Supplementary Note: Sequential mutation of a 68-residue minibinder against a YadA C-terminal domain-containing protein

The target is the YadA C-terminal domain-containing protein from Escherichia coli, shown here as a segment that may be one domain of the full protein.

Target sequence: KSLGDSSALNNHFDSLKNEVEDNRKEANAGTASAIAIASQPQVKTGDLMMVSAGAGTFNGESAVSVGTSFNAGTHTVLKAGISADTQSDFGAGVGVGYSF

Starting binder sequence: SPPPILSPEEFEQAVEAAKRILKIFKKIVSPEQAEMLADAFVENLGALGNLSPEEVEELRRELRRVVN

Backbone model:
């Protein structure tokens, strides 16, 4: 095998290493996004709705979120939120809760 | 089949709340993102209302209409 074969392997190793690092950054940013959405408060009992915001950070990545929540009668709450993170990812989520 | 978690009145109120949320997000996200939120509500409400597949698709059409 020639020296060119060793160089090709090193180039493939470096490319894979960079891909793994990029995937780590995107995963960390996704975690920050989830934290940002999870940090939003929820509409209080007796109120109709709340507009909320959150922020999160995880392993060097950060995110912000905005959301809204509504009471549906006396026992049910609905919410939705969206997020943007430092890897330019968009996240979204919804939730429904029923209280006894 | 198991009884639904939400009474018919509670389910109707939950659907109306989902529509209110969707009307708000319709103004600030893309049409595709708004449809994703609508679909997510359909899945959650379908489970809580113990909806048949046909009822789920009717709810999906109803909520997607709000954001289209």
């Amino acid at each position: 095998k020639s020296l060119g074969d060793s160089s090709a392997l090193n180039n493939h190793f470096d490319s894979l290493k960079n891909e793994v690092e990029d995937n780590r950054k995107e995963a960390n940013a996704g975690t920050a996004s989830a934290i940002a959405i999870a940090s939003q408060p929820q509409v209080k009992t007796g109120d109709l709705m709340m507009v909320s915001a959150g922020a999160g950070t995880f392993n060097g990545e950060s995110a912000v979120s905005v959301g809204t929540s509504f009471n549906a009668g006396t026992h049910t709450v609905l919410k939705a939120g969206i997020s943007a993170d430092t890897q330019s990812d968009f996240g979204a989520g919804v939730g429904v809760g029923y209280s006894f | 089949s198991p009884p639904p978690i939400l009474s018919p009145e509670e389910f109707e109120q939950a659907v109306e709340a989902a529509k209110r949320i969707l009307k708000i997000f319709k103004k600030i996200v893309s049409p595709e993102q708004a449809e994703m939120l609508a679909d997510a509500f359909v899945e959650n409400l379908g489970a809580l209302g113990n909806l048949s597949p046909e009822e789920v698709e009717e709810l999906r059409r109803e909520l997607r209409r709000v954001v289209n």

All structures and outcomes described here are computed, not measured, and the binding effects are estimates that would need to be confirmed by experiment.

The first design carries F41P, in the middle of the binder's second helix. The starting binder, which serves as the first reference, has no pose that can be trusted, so no contact can be assigned to Phe41. The mutation is inferior by the score, and the reference stays as it was. The new model is equally uncertain about where the binder sits. Proline disfavors the interior of a helix, which may be why it does not suit this position.

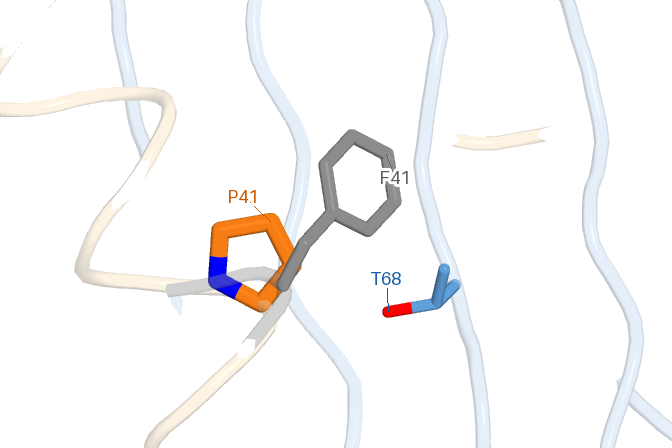
F41P beside target Thr68, with the old binder laid onto the new pose; in this and the other close-ups the old side chain is gray, the new one orange and the target's residues blue. These views use one predicted model apiece and draw its polar contacts as dashes; the text goes by what most predictions agree on, which may be fewer bonds.

The next design tests N44R, near the end of helix 2. Asn44 likewise has no contact that can be assigned with confidence. The mutation is computed to be favorable, and it is carried forward as the new reference. Arg44 now rests against Val94 and Val96 of the target. Arginine is much longer than asparagine, and the hydrocarbon part of its side chain can plausibly lie along these valines.

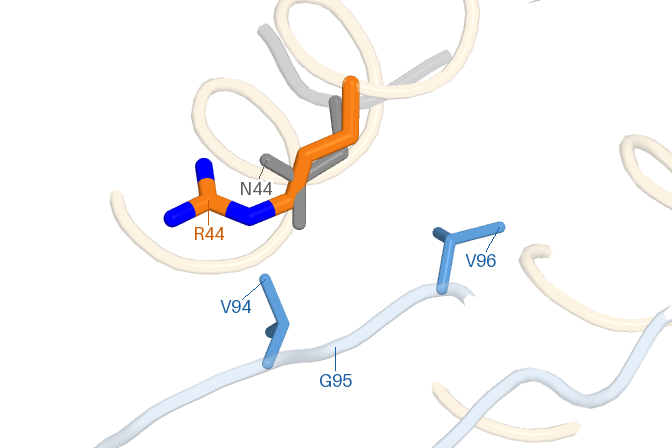
N44R near Val94, Gly95 and Val96 of the target.

E10F changes a residue in helix 1 of the binder. In the reference, Glu10 makes only slight contact with target His75 and Tyr98. The mutation is expected to hurt binding badly, so the reference is retained. With Phe10 the model no longer settles on a reliable pose. Phenylalanine has neither the charge nor the hydrogen-bonding ability of glutamate, and this stretch of the target may call for a polar partner.

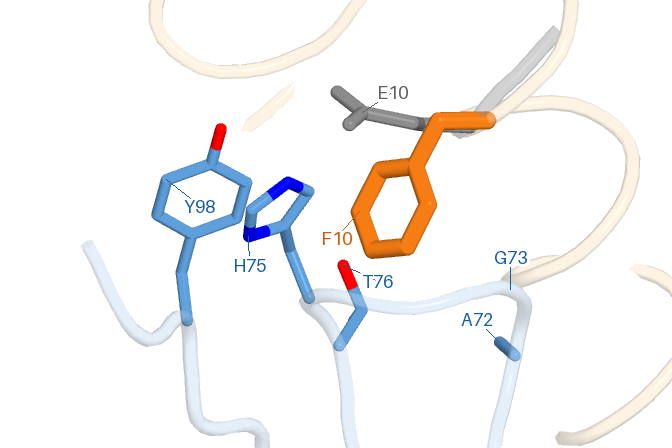
E10F near Ala72, Gly73, His75, Thr76 and Tyr98 of the target, with the variant laid onto the earlier design's pose.

Four mutations come together in I24S + Q33L + L37T + A40W. In the reference, Ile24 of helix 1 lies against target Phe70, while in helix 2 Gln33 meets Phe90 and both Leu37 and Ala40 meet Val94. The combination is far inferior by the score and is dropped. No dependable pose remains, so no new contacts can be read. Replacing isoleucine and leucine with small polar residues probably weakens a greasy contact surface, but the share of each mutation cannot be separated.

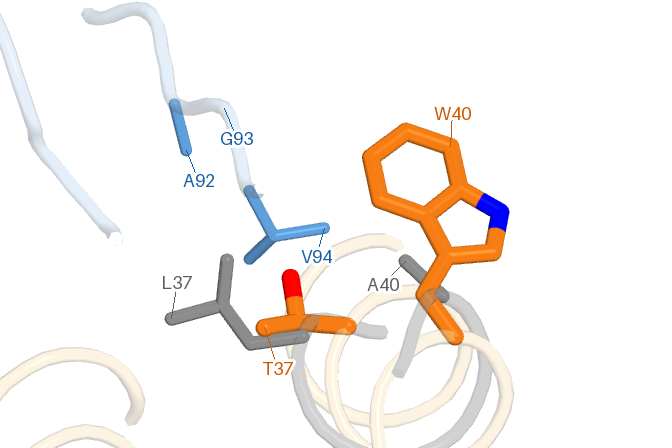
L37T and A40W near Ala92, Gly93 and Val94 of the target.

The next combination is L6I + F25Y + A34L + V67I. Leu6, in the loop before helix 1, touches target Tyr98, and Phe25 of helix 1 lies against Thr68, Ala80, Gly81 and Ile82. Ala34 and Val67 have no steady contact with the target. Together the mutations are computed to be favorable, and all four enter the reference. Ile6 keeps the contact with Tyr98. Tyr25 keeps those of Phe25 and adds side-chain hydrogen bonds to Thr68 and to the backbone of Thr68 and Ala80. Elsewhere, Glu10 of the binder now packs against Gly73 and hydrogen-bonds to the backbone of Thr74 and His75, while Ile21 loses Thr68 and Leu48 loses Val96. The added hydroxyl of tyrosine is a plausible contributor, though nothing here isolates it.

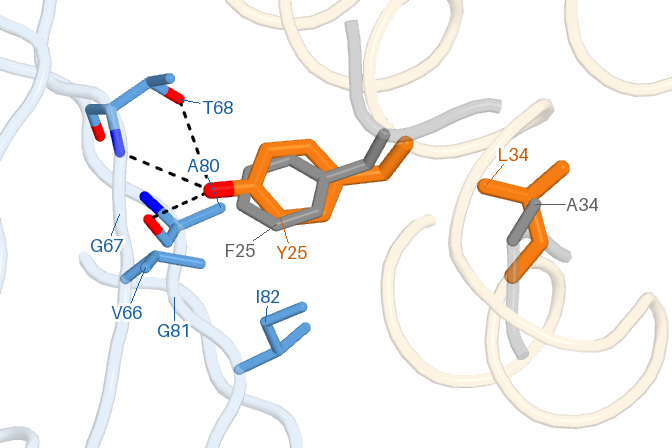
F25Y and A34L near Val66, Gly67, Thr68, Ala80, Gly81 and Ile82 of the target.

I6V + A18L + Y25K + F41Y alters four positions in the binder. Ile6 packs on target Tyr98, Ala18 just reaches Leu78, Tyr25 holds the contacts and hydrogen bonds described above, and Phe41 lies against Leu78, Val94 and Val96. This design is expected to hurt binding severely, and the reference is unchanged. Its pose is no longer reliable. Lysine lacks the aromatic ring that tyrosine offers at position 25, which may matter, but the four mutations cannot be told apart.

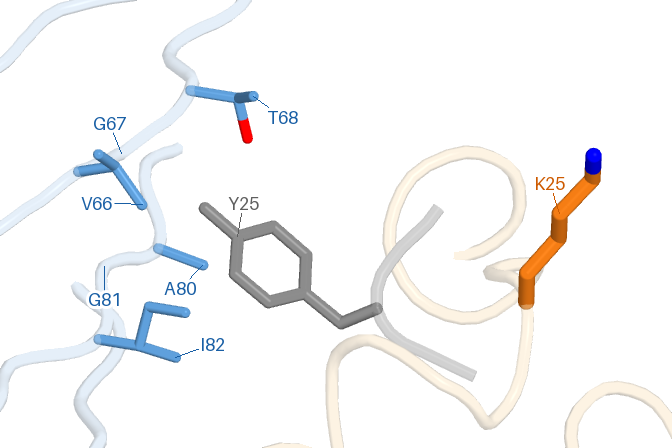
Y25K near Val66, Gly67, Thr68, Ala80, Gly81 and Ile82 of the target, with the variant laid onto the earlier design's pose.

A17D sits in helix 1, where Ala17 of the binder packs against target Leu78. By the score the design is superior, and it becomes the reference. Asp17 touches Phe70 as well as Leu78. Nearby, Glu10 gains contacts with Ala72 and Thr76 but gives up its hydrogen bond to the backbone of Thr74; Ile21 loses Lys79 and Ile24 loses Phe70. The larger side chain may help by reaching Phe70, although a charged group is not an obvious partner for phenylalanine and leucine, and the contacts do not fully account for the gain.

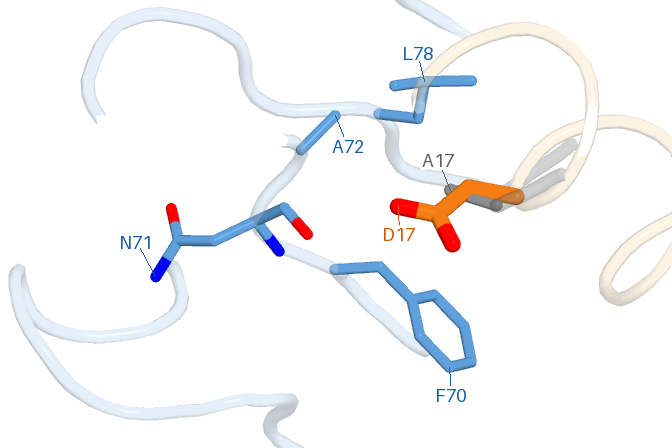
A17D near Phe70, Asn71, Ala72 and Leu78 of the target.

I6L returns the loop position to the residue of the starting binder. Ile6 rests on target Tyr98. The mutation is computed to be strongly unfavorable, and Ile6 is kept. The model has no pose it can vouch for. Leucine and isoleucine match in size and polarity and differ only in where they branch, so side-chain shape is the likeliest cause; the contacts themselves do not settle it.

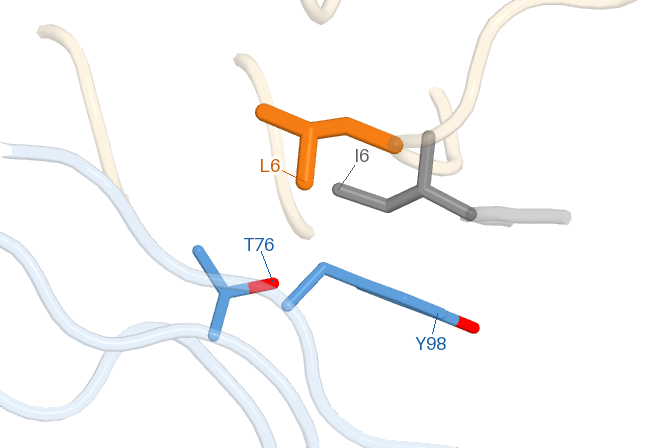
I6L near Thr76 and Tyr98 of the target.

I21F enlarges a residue of helix 1. Ile21 of the binder packs against Phe70 and Leu78 of the target. The change is far inferior by the score, and the reference stands. Confidence in the pose is lost. Phenylalanine is just as greasy as isoleucine but bulkier, so lack of room is a reasonable guess.

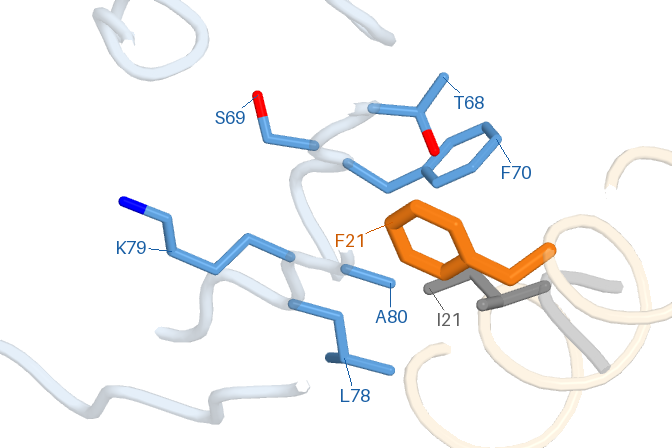
I21F near Thr68, Ser69, Phe70, Leu78, Lys79 and Ala80 of the target.

L48Y lies at the end of helix 2, where Leu48 of the binder packs on target Tyr98. It is expected to hurt binding greatly and is not carried forward. Here the pose survives: Tyr48 hydrogen-bonds to Thr76 and touches Thr76, Val96, Gly97 and Tyr98. Gln33, Ala40 and Phe41 also gain contacts, with Phe90, Val94 and Ala80 respectively. Against that, Tyr25 loses its hydrogen bond to Thr68 and its contact with Gly81, and Ile28 loses Ile82. The local gains do not explain the result; the losses around Tyr25 may be part of the price of fitting a larger residue.

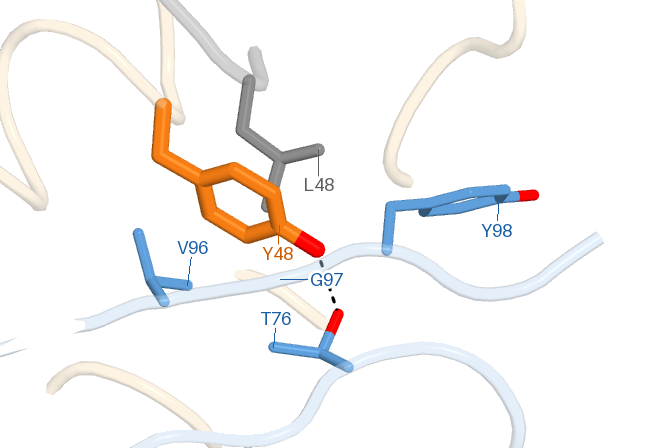
L48Y near Thr76, Val96, Gly97 and Tyr98 of the target.

E10A + R20H + I21V + L48T combines three positions in helix 1 with one in helix 2. Glu10 of the binder touches Ala72, Gly73, His75 and Thr76, and its side chain hydrogen-bonds to Thr76 and to the backbone of His75 and Thr76. Arg20 packs on Phe70, Ile21 on Phe70 and Leu78, and Leu48 on Tyr98. The set is computed to be highly unfavorable, leaving the reference in place. No trustworthy pose remains. Alanine cannot replace the side-chain hydrogen bonds of glutamate, which is one likely loss among several.

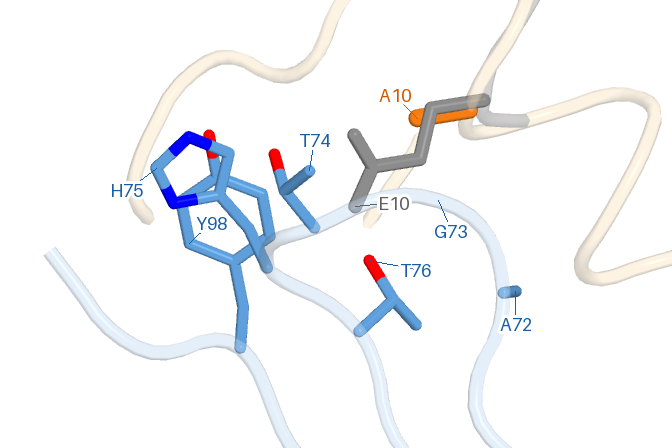
E10A near Ala72, Gly73, Thr74, His75, Thr76 and Tyr98 of the target, with the variant laid onto the earlier design's pose.

L45Y changes a helix 2 residue, Leu45, that packs on target Val96. The design is strongly inferior by the score, so Leu45 remains. The pose becomes unreliable. Tyrosine is larger and more polar than leucine, and either property could suit a contact with valine poorly.

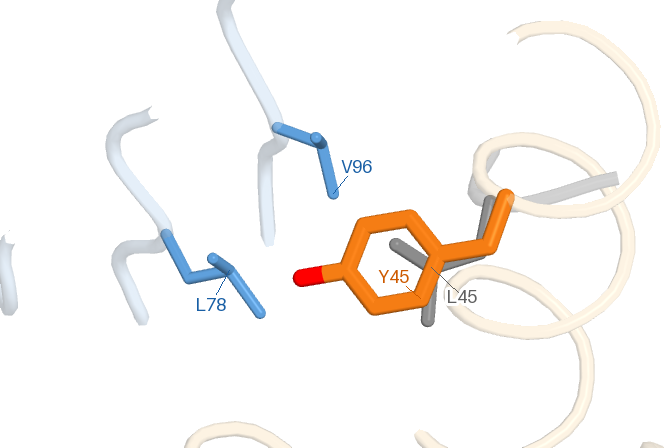
L45Y near Leu78 and Val96 of the target, with the variant laid onto the earlier design's pose.

I21V trims Ile21, the binder residue that packs on Phe70 and Leu78. This single mutation is expected to hurt binding heavily, and the reference does not change. Again the model gives no dependable pose. Valine is slightly smaller than isoleucine, so it may fill the space beside Phe70 and Leu78 less completely.

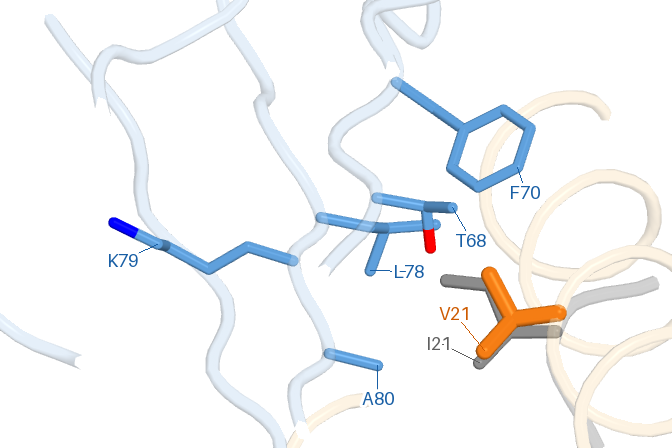
I21V near Thr68, Phe70, Leu78, Lys79 and Ala80 of the target.

Y25I acts on helix 1 alone. Tyr25 of the binder hydrogen-bonds through its side chain to Thr68 and to the backbone of Ala80, and packs on Ala80, Gly81 and Ile82. The mutation is computed to be very unfavorable, and Tyr25 is retained. The binder can no longer be placed with confidence. Isoleucine has neither a hydroxyl nor an aromatic ring, so it cannot make those hydrogen bonds.

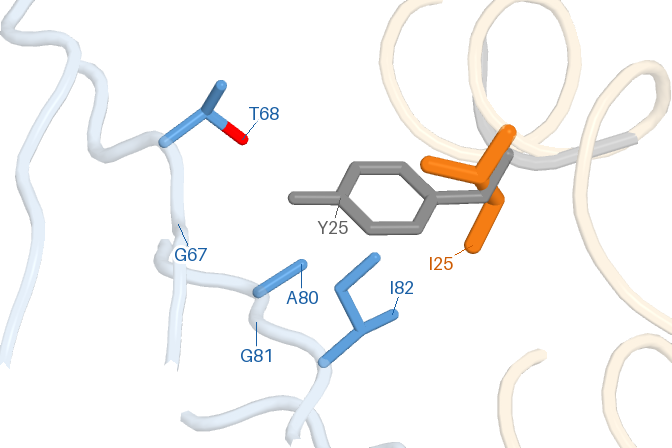
Y25I near Gly67, Thr68, Ala80, Gly81 and Ile82 of the target, with the variant laid onto the earlier design's pose.

E10A + A14S + Y25F + F41E is another four-part change. Glu10 and Tyr25 have the contacts and hydrogen bonds just described, Ala14 lightly touches target Ala72, Thr76 and Leu78, and Phe41 packs on Leu78, Val94 and Val96. By the score the design is far inferior, and it is set aside. The pose is lost. F41E would put a negative charge beside greasy target residues, a probable handicap, but no single mutation can be held responsible.

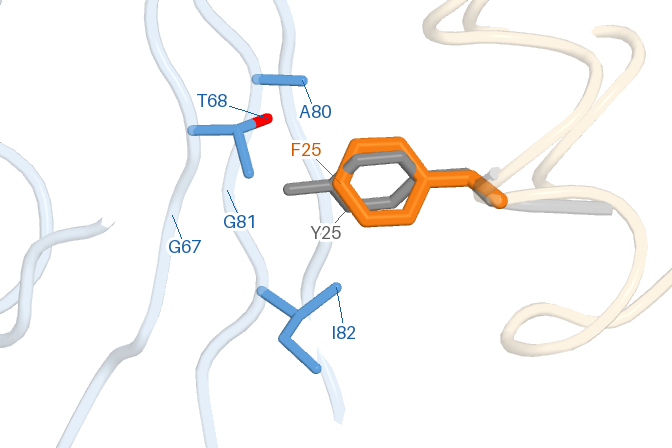
Y25F near Gly67, Thr68, Ala80, Gly81 and Ile82 of the target, with the variant laid onto the earlier design's pose.

D17N + L37I + A40M + L45F brings one helix 1 change and three in helix 2. Asp17 of the binder packs on Phe70 and Leu78, Leu37 on Ala92, Gly93 and Val94, and Leu45 on Val96, while Ala40 only grazes Val94. The design is expected to hurt binding badly, and the reference persists. The pose holds. Asn17 keeps its contacts and adds a side-chain hydrogen bond to the backbone of Asn71, Met40 packs on Ala92 and Val94, and Phe45 stays on Val96. Ile37, however, makes only light contact, and Glu10 loses Ala72 and Thr76 along with its hydrogen bond to the backbone of Thr76. These losses may outweigh the gains, though the contacts alone do not prove it.

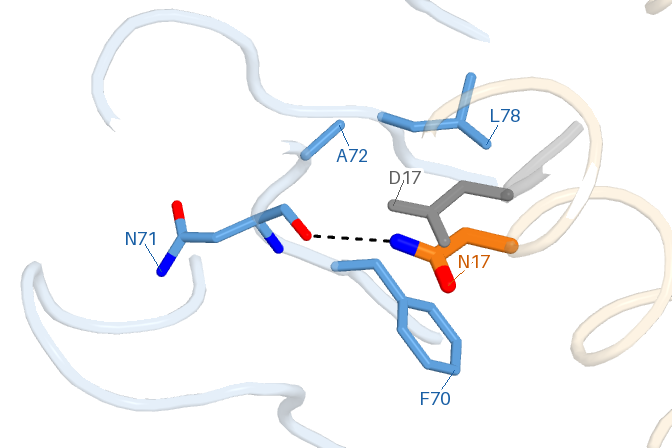
D17N near Phe70, Asn71, Ala72 and Leu78 of the target.

E10R + D17M + Q33L + L45R alters both helices. Glu10 holds its contacts and hydrogen bonds around His75 and Thr76, Asp17 packs on Phe70 and Leu78, Gln33 lightly touches Phe90, and Leu45 packs on Val96. The combination is computed to be severely unfavorable and is not adopted. No reliable pose is left. E10R reverses the charge at a position rich in polar contacts, a likely problem, but the effects of the four remain entangled.

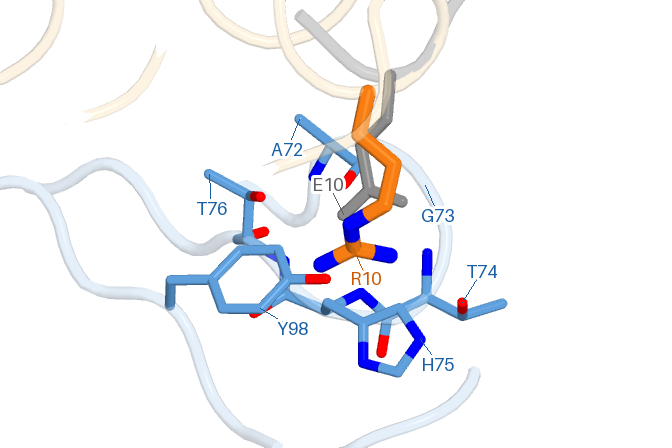
E10R near Ala72, Gly73, Thr74, His75, Thr76 and Tyr98 of the target, with the variant laid onto the earlier design's pose.

D17I revisits helix 1, where Asp17 of the binder lies against Phe70 and Leu78. The mutation is superior by the score and enters the reference. Ile17 touches the same two residues, while Gln13 no longer packs on Ala72 and Arg20 no longer packs on Phe70. Isoleucine is greasy where aspartate is charged, which probably makes it a better match for phenylalanine and leucine.

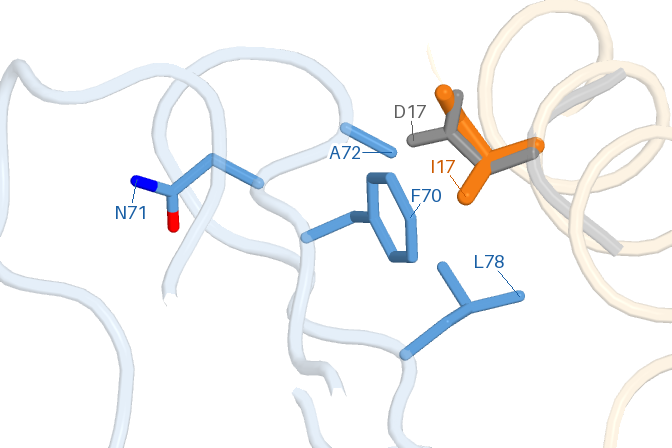
D17I near Phe70, Asn71, Ala72 and Leu78 of the target.

This design is the overall best, and its predicted binding is far better than that of the starting binder. It carries L6I, A17I, F25Y, A34L, N44R and V67I, and its modelled interface is confident.

Final binder sequence: SPPPIISPEEFEQAVEIAKRILKIYKKIVSPEQLEMLADAFVERLGALGNLSPEEVEELRRELRRVIN

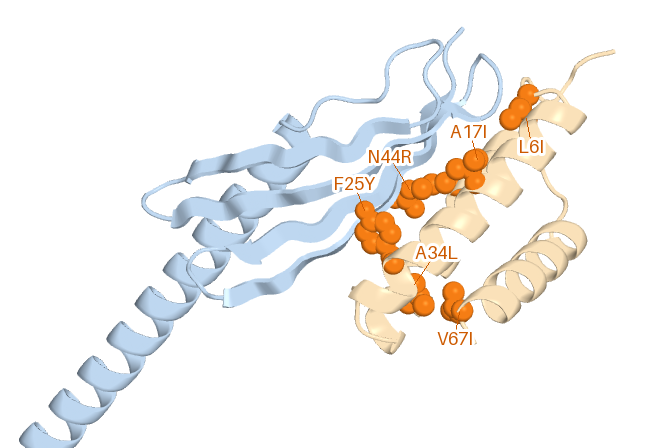
The whole final complex, with the target pale blue, the binder pale orange and the side chains that differ from the start shown as orange spheres.

Taken together, the predictions favor a binder that lays two helices and the loop before them across the target's strands, with greasy side chains over most of the contact and polar ones at a few defined places. At position 21, isoleucine is favored over both larger phenylalanine and smaller valine against Phe70 and Leu78, each tested alone. Position 17 faces the same pair; there aspartate scores above alanine and isoleucine above aspartate, so a mid-sized greasy residue looks best. Isoleucine is also favored at position 6, against Tyr98, over leucine.

Position 25 favors tyrosine, which combines packing on Ala80, Gly81 and Ile82 with hydrogen bonds to Thr68 and the backbone of Ala80. Isoleucine fails there by itself; lysine and phenylalanine fail only in company, so the case against them is weaker. Glutamate is favored at position 10, where it hydrogen-bonds around His75 and Thr76. Phenylalanine is unfavorable there alone, while alanine and arginine appear only in unfavorable combinations.

On helix 2, leucine is favored at positions 45 and 48, facing Val96 and Tyr98, since tyrosine is strongly unfavorable at either. Phe41 and Leu37 supply greasy contact along Leu78 and the stretch from Ala92 to Val96. Proline is unfavorable at position 41, but the other changes at these two positions were never tested alone. Arginine at position 44 is favored over asparagine, beside Val96. Gln33 hydrogen-bonds to the backbone of Phe90, and leucine there occurs only in unfavorable combinations.

The predictions advise against resizing greasy residues that already fit, even by a little, and against giving up the hydrogen bonds of Glu10 and Tyr25. They also caution against judging a mutation by its own new contacts, since L48Y gains several and still scores far worse.